Interviewer: The target is formate dehydrogenase from Salinicola, possibly just one domain of it: MNDSGHGGPTTPLIKMVNQISANNLHHGDDAQAADLVAAHLKKFWARSMKRQIIDYAGTDGGELSPVSRLAIARLKTMSSTVKDWEETSDAG

The starting binder is this nanobody: QVQLVESGGGVVQTGDSLMLSCTVSGHLSSFAVMGWFRQTPRKQREFVAAIFSEDGITIYGNSVKGRFTVSRDNAKNMVYLRMNSLKPEDTAVYFCAVARGGSPFPTSESDYDYWGQGTQVTVSS

Designer: All structures and effects on binding here are computed estimates, and none has been tested experimentally.

Interviewer: Numbering each chain sequentially, take serine in place of Glu54 in the binder's CDR2. The glutamate rests against the target's Lys43 and forms a salt bridge with it. Better, worse or a tie?

Designer: Better, by prediction, so this becomes the best design so far. Ser54 hydrogen-bonds to Lys43. A short side chain may keep a polar contact with less flexibility to give up on binding.

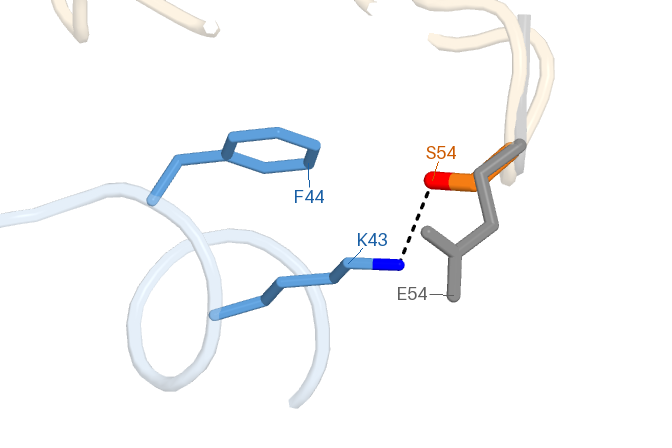
Serine in place of Glu54 beside Lys43 and Phe44, with the old side chain gray, the new one orange and target residues blue. Throughout, dashed lines are the polar contacts of just the one model drawn; the description keeps to bonds found in a majority of the models.

Interviewer: In CDR3, the binder's Pro104 lies against the target's Trp45 and Met49. Does leucine in its place enhance binding?

Designer: No, predicted binding falls sharply, and the model cannot place the binder with confidence. Leucine may be too large for that spot, or the loop may miss proline's rigidity.

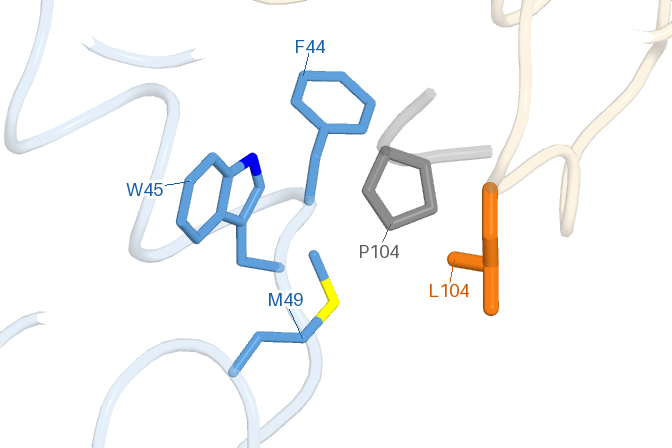
Leucine in place of Pro104, overlaid on the earlier pose, with the target's Phe44, Trp45 and Met49.

Interviewer: Now glycine in place of the binder's Ile57, and aspartate in place of Thr58. The isoleucine touches the target's Ile20 and His40, and the threonine has a backbone hydrogen bond to Asn23. Is binding lost?

Designer: Yes, it is predicted to decline steeply, with no reliable pose. Glycine removes a hydrophobic contact and loosens the backbone, while aspartate adds a charge. Either could be responsible.

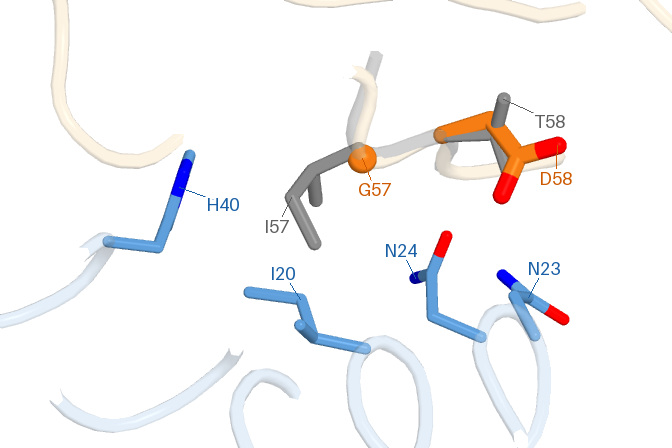
Glycine at 57 and aspartate at 58, overlaid on the earlier pose, with the target's Ile20, Asn23, Asn24 and His40.

Interviewer: Take tyrosine in place of the binder's Phe52, which meets the target's His40 and Phe44, with alanine in place of Pro104, by Trp45 and Met49. Does the pair strengthen the binder's hold?

Designer: Yes, the modeled binding is stronger, and both substitutions carry forward. Each new residue keeps its predecessor's partners, though the binder's Phe105 loses touch with Trp45. The contacts don't explain the gain, and neither substitution can take the credit alone.

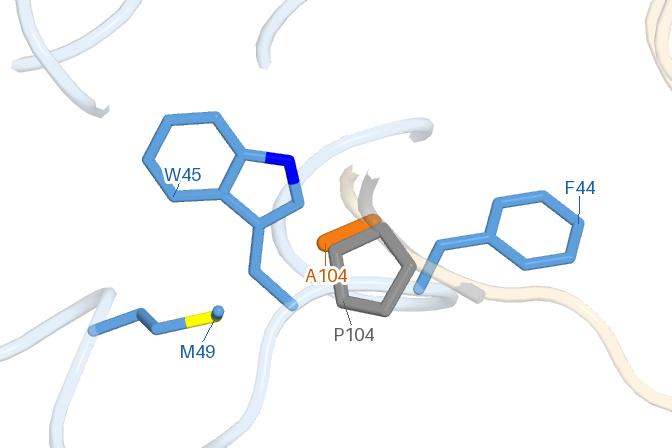
Alanine in place of Pro104, with the target's Phe44, Trp45 and Met49.

Interviewer: The binder's Ile57 now sits among the target's Ile20, Asn24, Leu36 and His40. How would you tag phenylalanine in its place?

Designer: Much worse in the prediction, and no pose is trustworthy. Both side chains are hydrophobic, so shape is the likely problem: a broad, rigid ring may not fit where the branched isoleucine does.

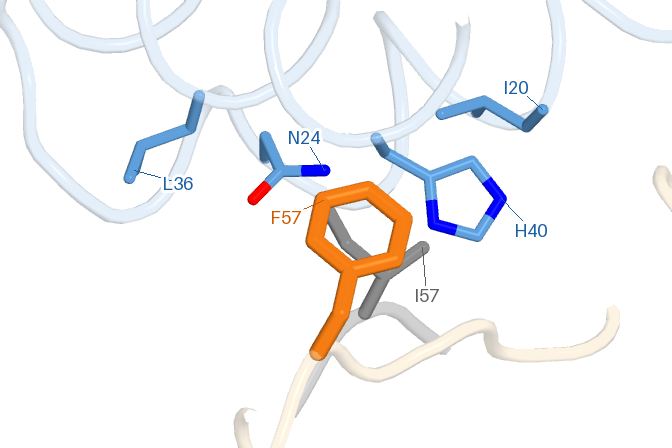
Phenylalanine in place of Ile57, with the target's Ile20, Asn24, Leu36 and His40.

Interviewer: The binder's Phe105 covers the target's Pro12, Leu13, Met16 and Met49. Does valine in its place improve binding?

Designer: No, it greatly reduces computed binding. Valine reaches only Met16. The ring apparently bridges hydrophobic residues from separate helical stretches, and valine is too short to span them.

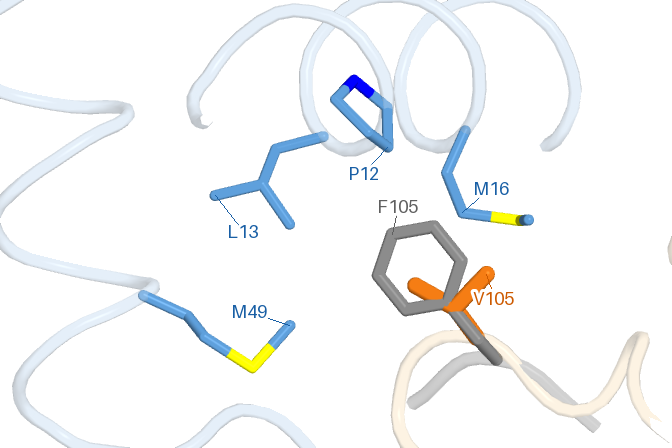
Valine in place of Phe105, with the target's Pro12, Leu13, Met16 and Met49.

Interviewer: Consider glutamine in place of the binder's Tyr52, against the target's His40 and Phe44, plus leucine in place of Ile59, against Met16. Does that cost binding?

Designer: Yes, a great deal by prediction, and the binder's placement becomes uncertain. Glutamine gives up an aromatic face beside two target rings, and leucine moves the branch point next to Met16. Their effects can't be separated here.

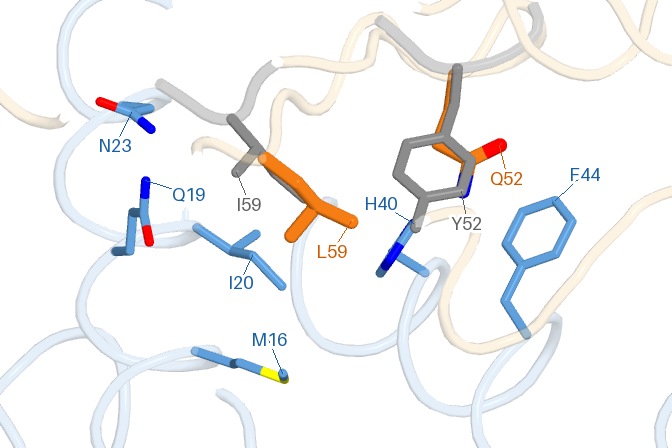
Glutamine at 52 and leucine at 59, with the target's Met16, Gln19, Ile20, Asn23, His40 and Phe44.

Interviewer: In the best design so far, Thr58 hydrogen-bonds to the target's Asn24, through the backbone as well as the side chain. Does isoleucine in its place tighten the hold?

Designer: No, predicted binding stays roughly where it was, so threonine remains. Ile58 makes a backbone hydrogen bond to the target's Asn23 instead. That suggests the main chain matters more here than the hydroxyl.

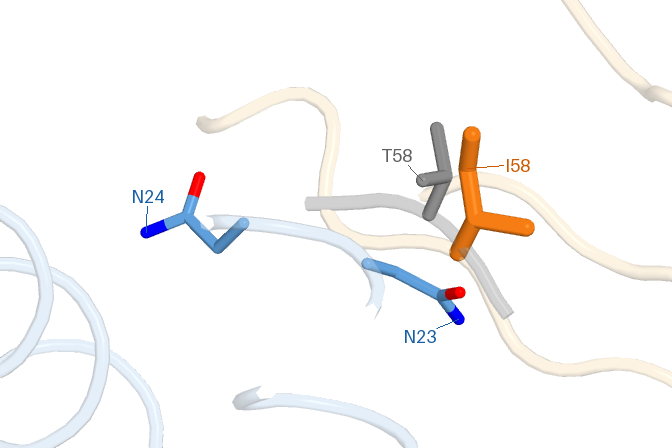
Isoleucine in place of Thr58, with the target's Asn23 and Asn24.

Interviewer: What about phenylalanine in place of the binder's Tyr52 and glycine in place of Ala104? The tyrosine contacts the target's His40 and Phe44, the alanine Trp45 and Met49. Better, worse or tied?

Designer: Far worse, as modeled, with no dependable pose. Glycine removes the methyl group facing Trp45 and Met49 and may make CDR3 too flexible. The lost tyrosine hydroxyl could also contribute.

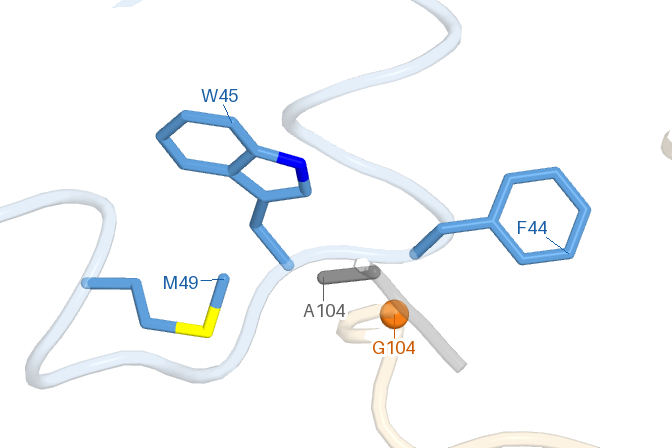
Glycine in place of Ala104, with the target's Phe44, Trp45 and Met49.

Interviewer: This variant has phenylalanine in place of Ile57, amid the target's Ile20, Asn24, Leu36 and His40, and glutamine in place of Phe105, over Pro12, Leu13, Met16 and Met49. Is binding enhanced?

Designer: No, it is expected to be much reduced, and the model settles on no convincing pose. Phenylalanine at 57 already does badly alone, so glutamine's share is unclear, though a polar amide seems ill suited to that hydrophobic patch.

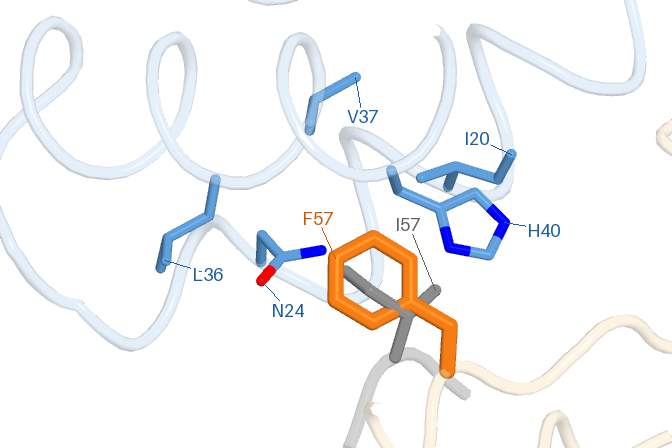
Phenylalanine in place of Ile57, with the target's Ile20, Asn24, Leu36, Val37 and His40.

Interviewer: Suppose the binder has phenylalanine in place of Tyr52, beside the target's His40 and Phe44, and alanine in place of Ser54, which hydrogen-bonds to Lys43. Is binding lost?

Designer: Yes, the predicted decline is large. Phe52 keeps both ring contacts, but Ala54 only grazes Lys43, and the binder's Ile57 loses contact with the target's Asn24. The missing hydrogen bond is a plausible cause, although two hydroxyls disappear at once.

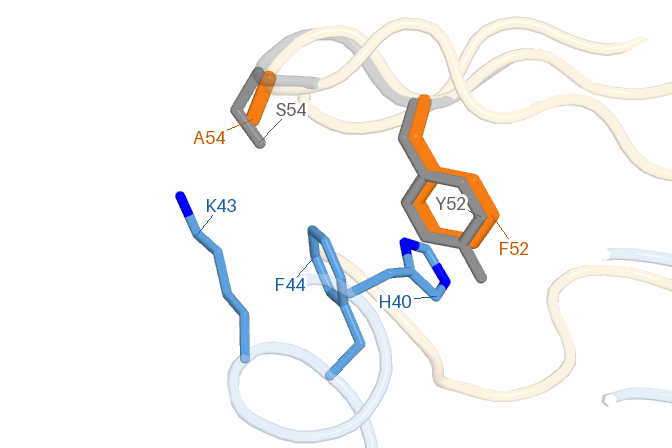
Phenylalanine at 52 and alanine at 54, with the target's His40, Lys43 and Phe44.

Interviewer: Then there is glutamine in place of the binder's Tyr52, by the target's His40 and Phe44, with tryptophan in place of Ala104, by Trp45 and Met49. Does the grip strengthen?

Designer: No, computed binding gets far weaker, and the pose is unresolved. Tryptophan may crowd position 104, as leucine may have, but glutamine at 52 also appears in another poor variant, so the blame can't be assigned.

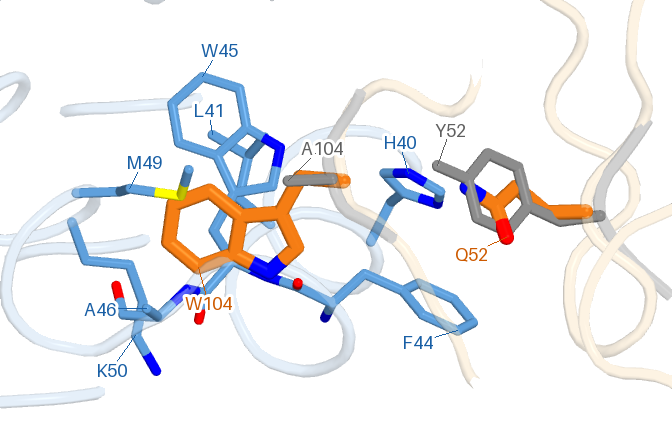
Glutamine at 52 and tryptophan at 104, overlaid on the earlier pose, with target residues including His40, Phe44, Trp45 and Met49.

Interviewer: Take valine in place of the binder's Ser53, which has no steady target contact, and valine in place of Ile59, which leans on the target's Met16. Which tag does that get?

Designer: Better, according to the prediction, and this is the new best design so far. Val59 still meets Met16, Val53 makes no lasting contact, and the binder's Ile57 no longer touches the target's Asn24. No new contact explains the gain. Either valine might help CDR2 settle into shape.

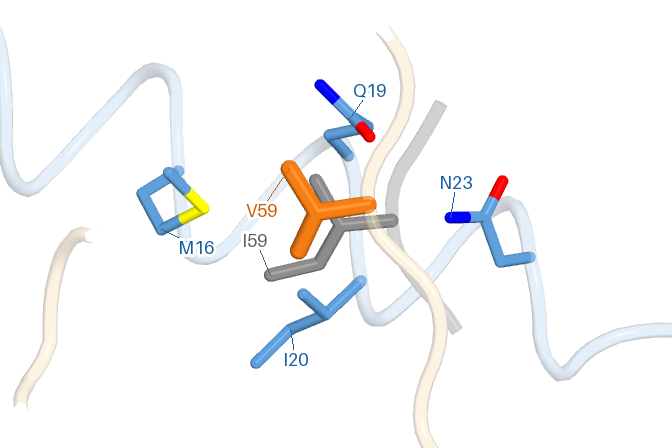
Valine in place of Ile59, with the target's Met16, Gln19, Ile20 and Asn23.

Interviewer: In the binder's CDR3, neither Gly101 nor Ser108 touches the target consistently. Does lysine in place of Gly101, with glycine in place of Ser108, enhance binding?

Designer: No, predicted binding is essentially unaltered, and the pair is not kept. Both new residues also stay off the target, which probably explains the tolerance.

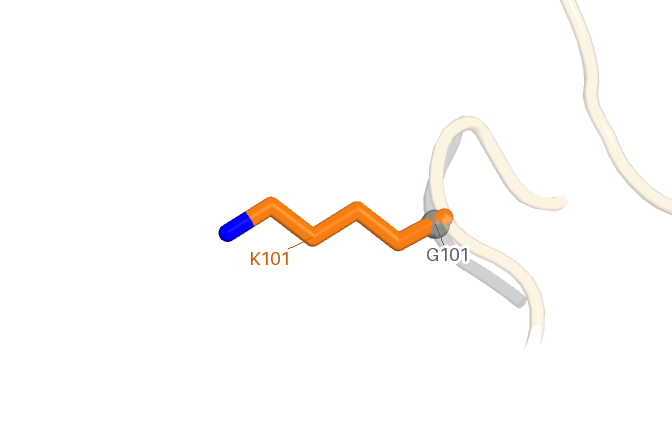
Lysine in place of Gly101, with no target residue near enough to draw.

Interviewer: The binder's Asp55 hydrogen-bonds to the target's His40. Is binding lost with tyrosine in its place?

Designer: Yes, it drops heavily in the model. Tyr55 lies against the target's Leu36 and Lys43 instead. The binder's Val59 also picks up the target's Gln19, and its Pro106 picks up Met16. Those added contacts apparently cannot make up for losing the bond to His40, or for the disturbance from a bulky ring.

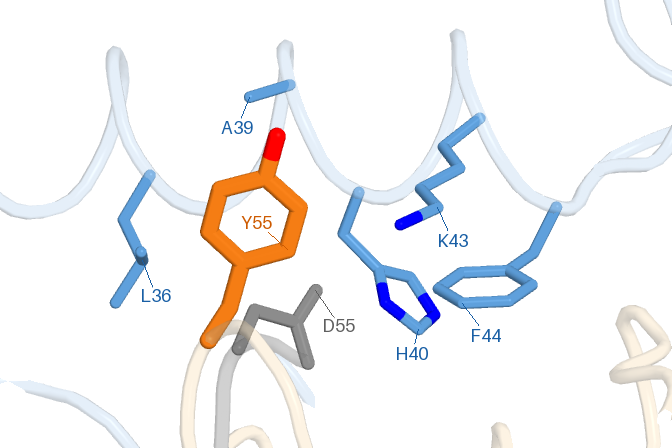
Tyrosine in place of Asp55, with the target's Leu36, Ala39, His40, Lys43 and Phe44.

Interviewer: Arg100, in the binder's CDR3, has no stable contact with the target. Does lysine in its place strengthen the hold?

Designer: No, the estimate stays about level, so arginine remains. Lysine keeps the positive charge and likewise finds no regular partner on the target.

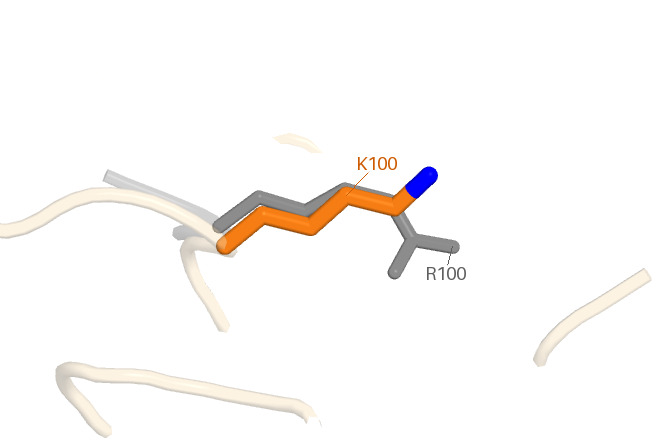
Lysine in place of Arg100, with no target residue close enough to show.

Interviewer: And glycine in place of the binder's Ser108 on its own, where the serine makes no steady target contact? Better, worse or a tie?

Designer: A predicted tie, and serine stays. Gly108 doesn't engage the target either, so this part of the loop seems to tolerate losing a small side chain.

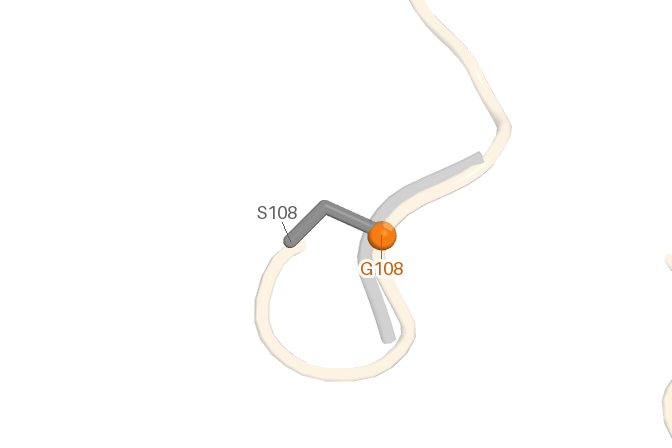
Glycine in place of Ser108, with no target residue within drawing range.

Interviewer: Take leucine in place of Met34 in the binder's CDR1, together with lysine in place of Arg100. Neither original residue has a lasting target contact. Does binding improve?

Designer: No, modeled binding is about the same, and neither is adopted. Both are conservative substitutions that remain clear of the target, so they probably leave the interface undisturbed.

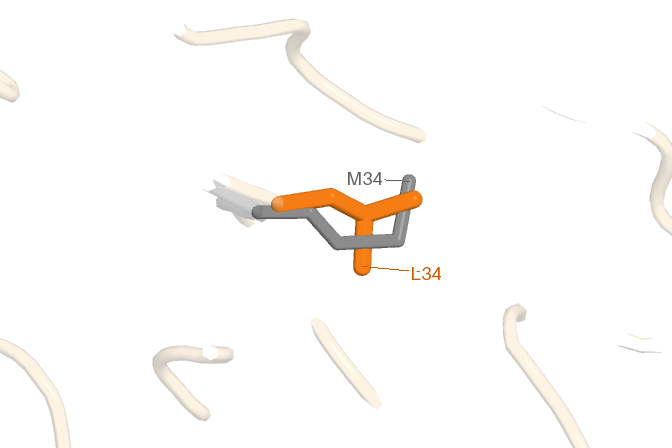
Leucine in place of Met34, with no target residue nearby to draw.

Interviewer: Which design comes out best overall?

Designer: The one carrying Tyr52, Val53, Ser54, Val59 and Ala104. It is predicted to bind far better than the start, with a confidently modeled interface. Its sequence is: QVQLVESGGGVVQTGDSLMLSCTVSGHLSSFAVMGWFRQTPRKQREFVAAIYVSDGITVYGNSVKGRFTVSRDNAKNMVYLRMNSLKPEDTAVYFCAVARGGSAFPTSESDYDYWGQGTQVTVSS

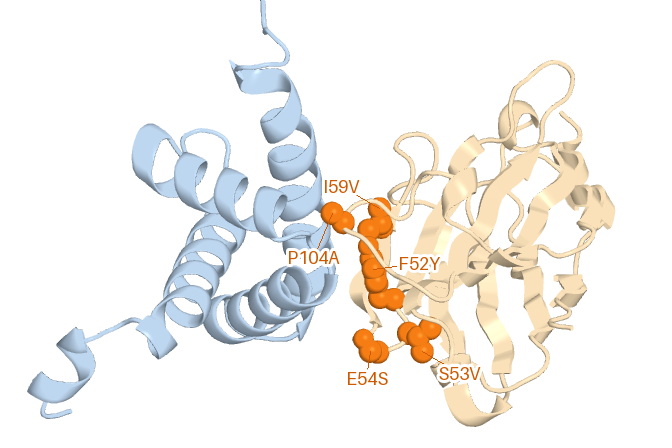
The final complex, with the target pale blue, the binder pale orange and side chains that differ from the start as orange spheres.

Interviewer: What does this target want from a binder?

Designer: The predictions favor CDR2 and CDR3 fitting closely against a mostly helical surface. In CDR3, they favor a large hydrophobic ring, Phe105, across the target's Pro12, Leu13, Met16 and Met49, with a compact Ala104 against Trp45 and Met49.

In CDR2, they favor aromatic Tyr52 against the target's His40 and Phe44, and branched aliphatic residues at 57 and 59: isoleucine on Ile20 and His40, valine on Met16. Short polar side chains supply hydrogen bonds, Ser54 to the target's Lys43 and Asp55 to His40. The binder's backbone adds bonds from Thr58 to Asn23 and from Tyr60 to Gln19. In the framework, Tyr60 also rests on Asn23 and Lys65 on Gln19.

The predictions argue against bulky rings at binder positions 55 and 57, leucine at 104 and a small residue at 105. Glutamine at 52 or 105, alanine at 54, glycine at 57, and glycine or tryptophan at 104 also look risky, though each appears only in paired substitutions. The changes at 34, 100, 101 and 108, away from the target, make little predicted difference.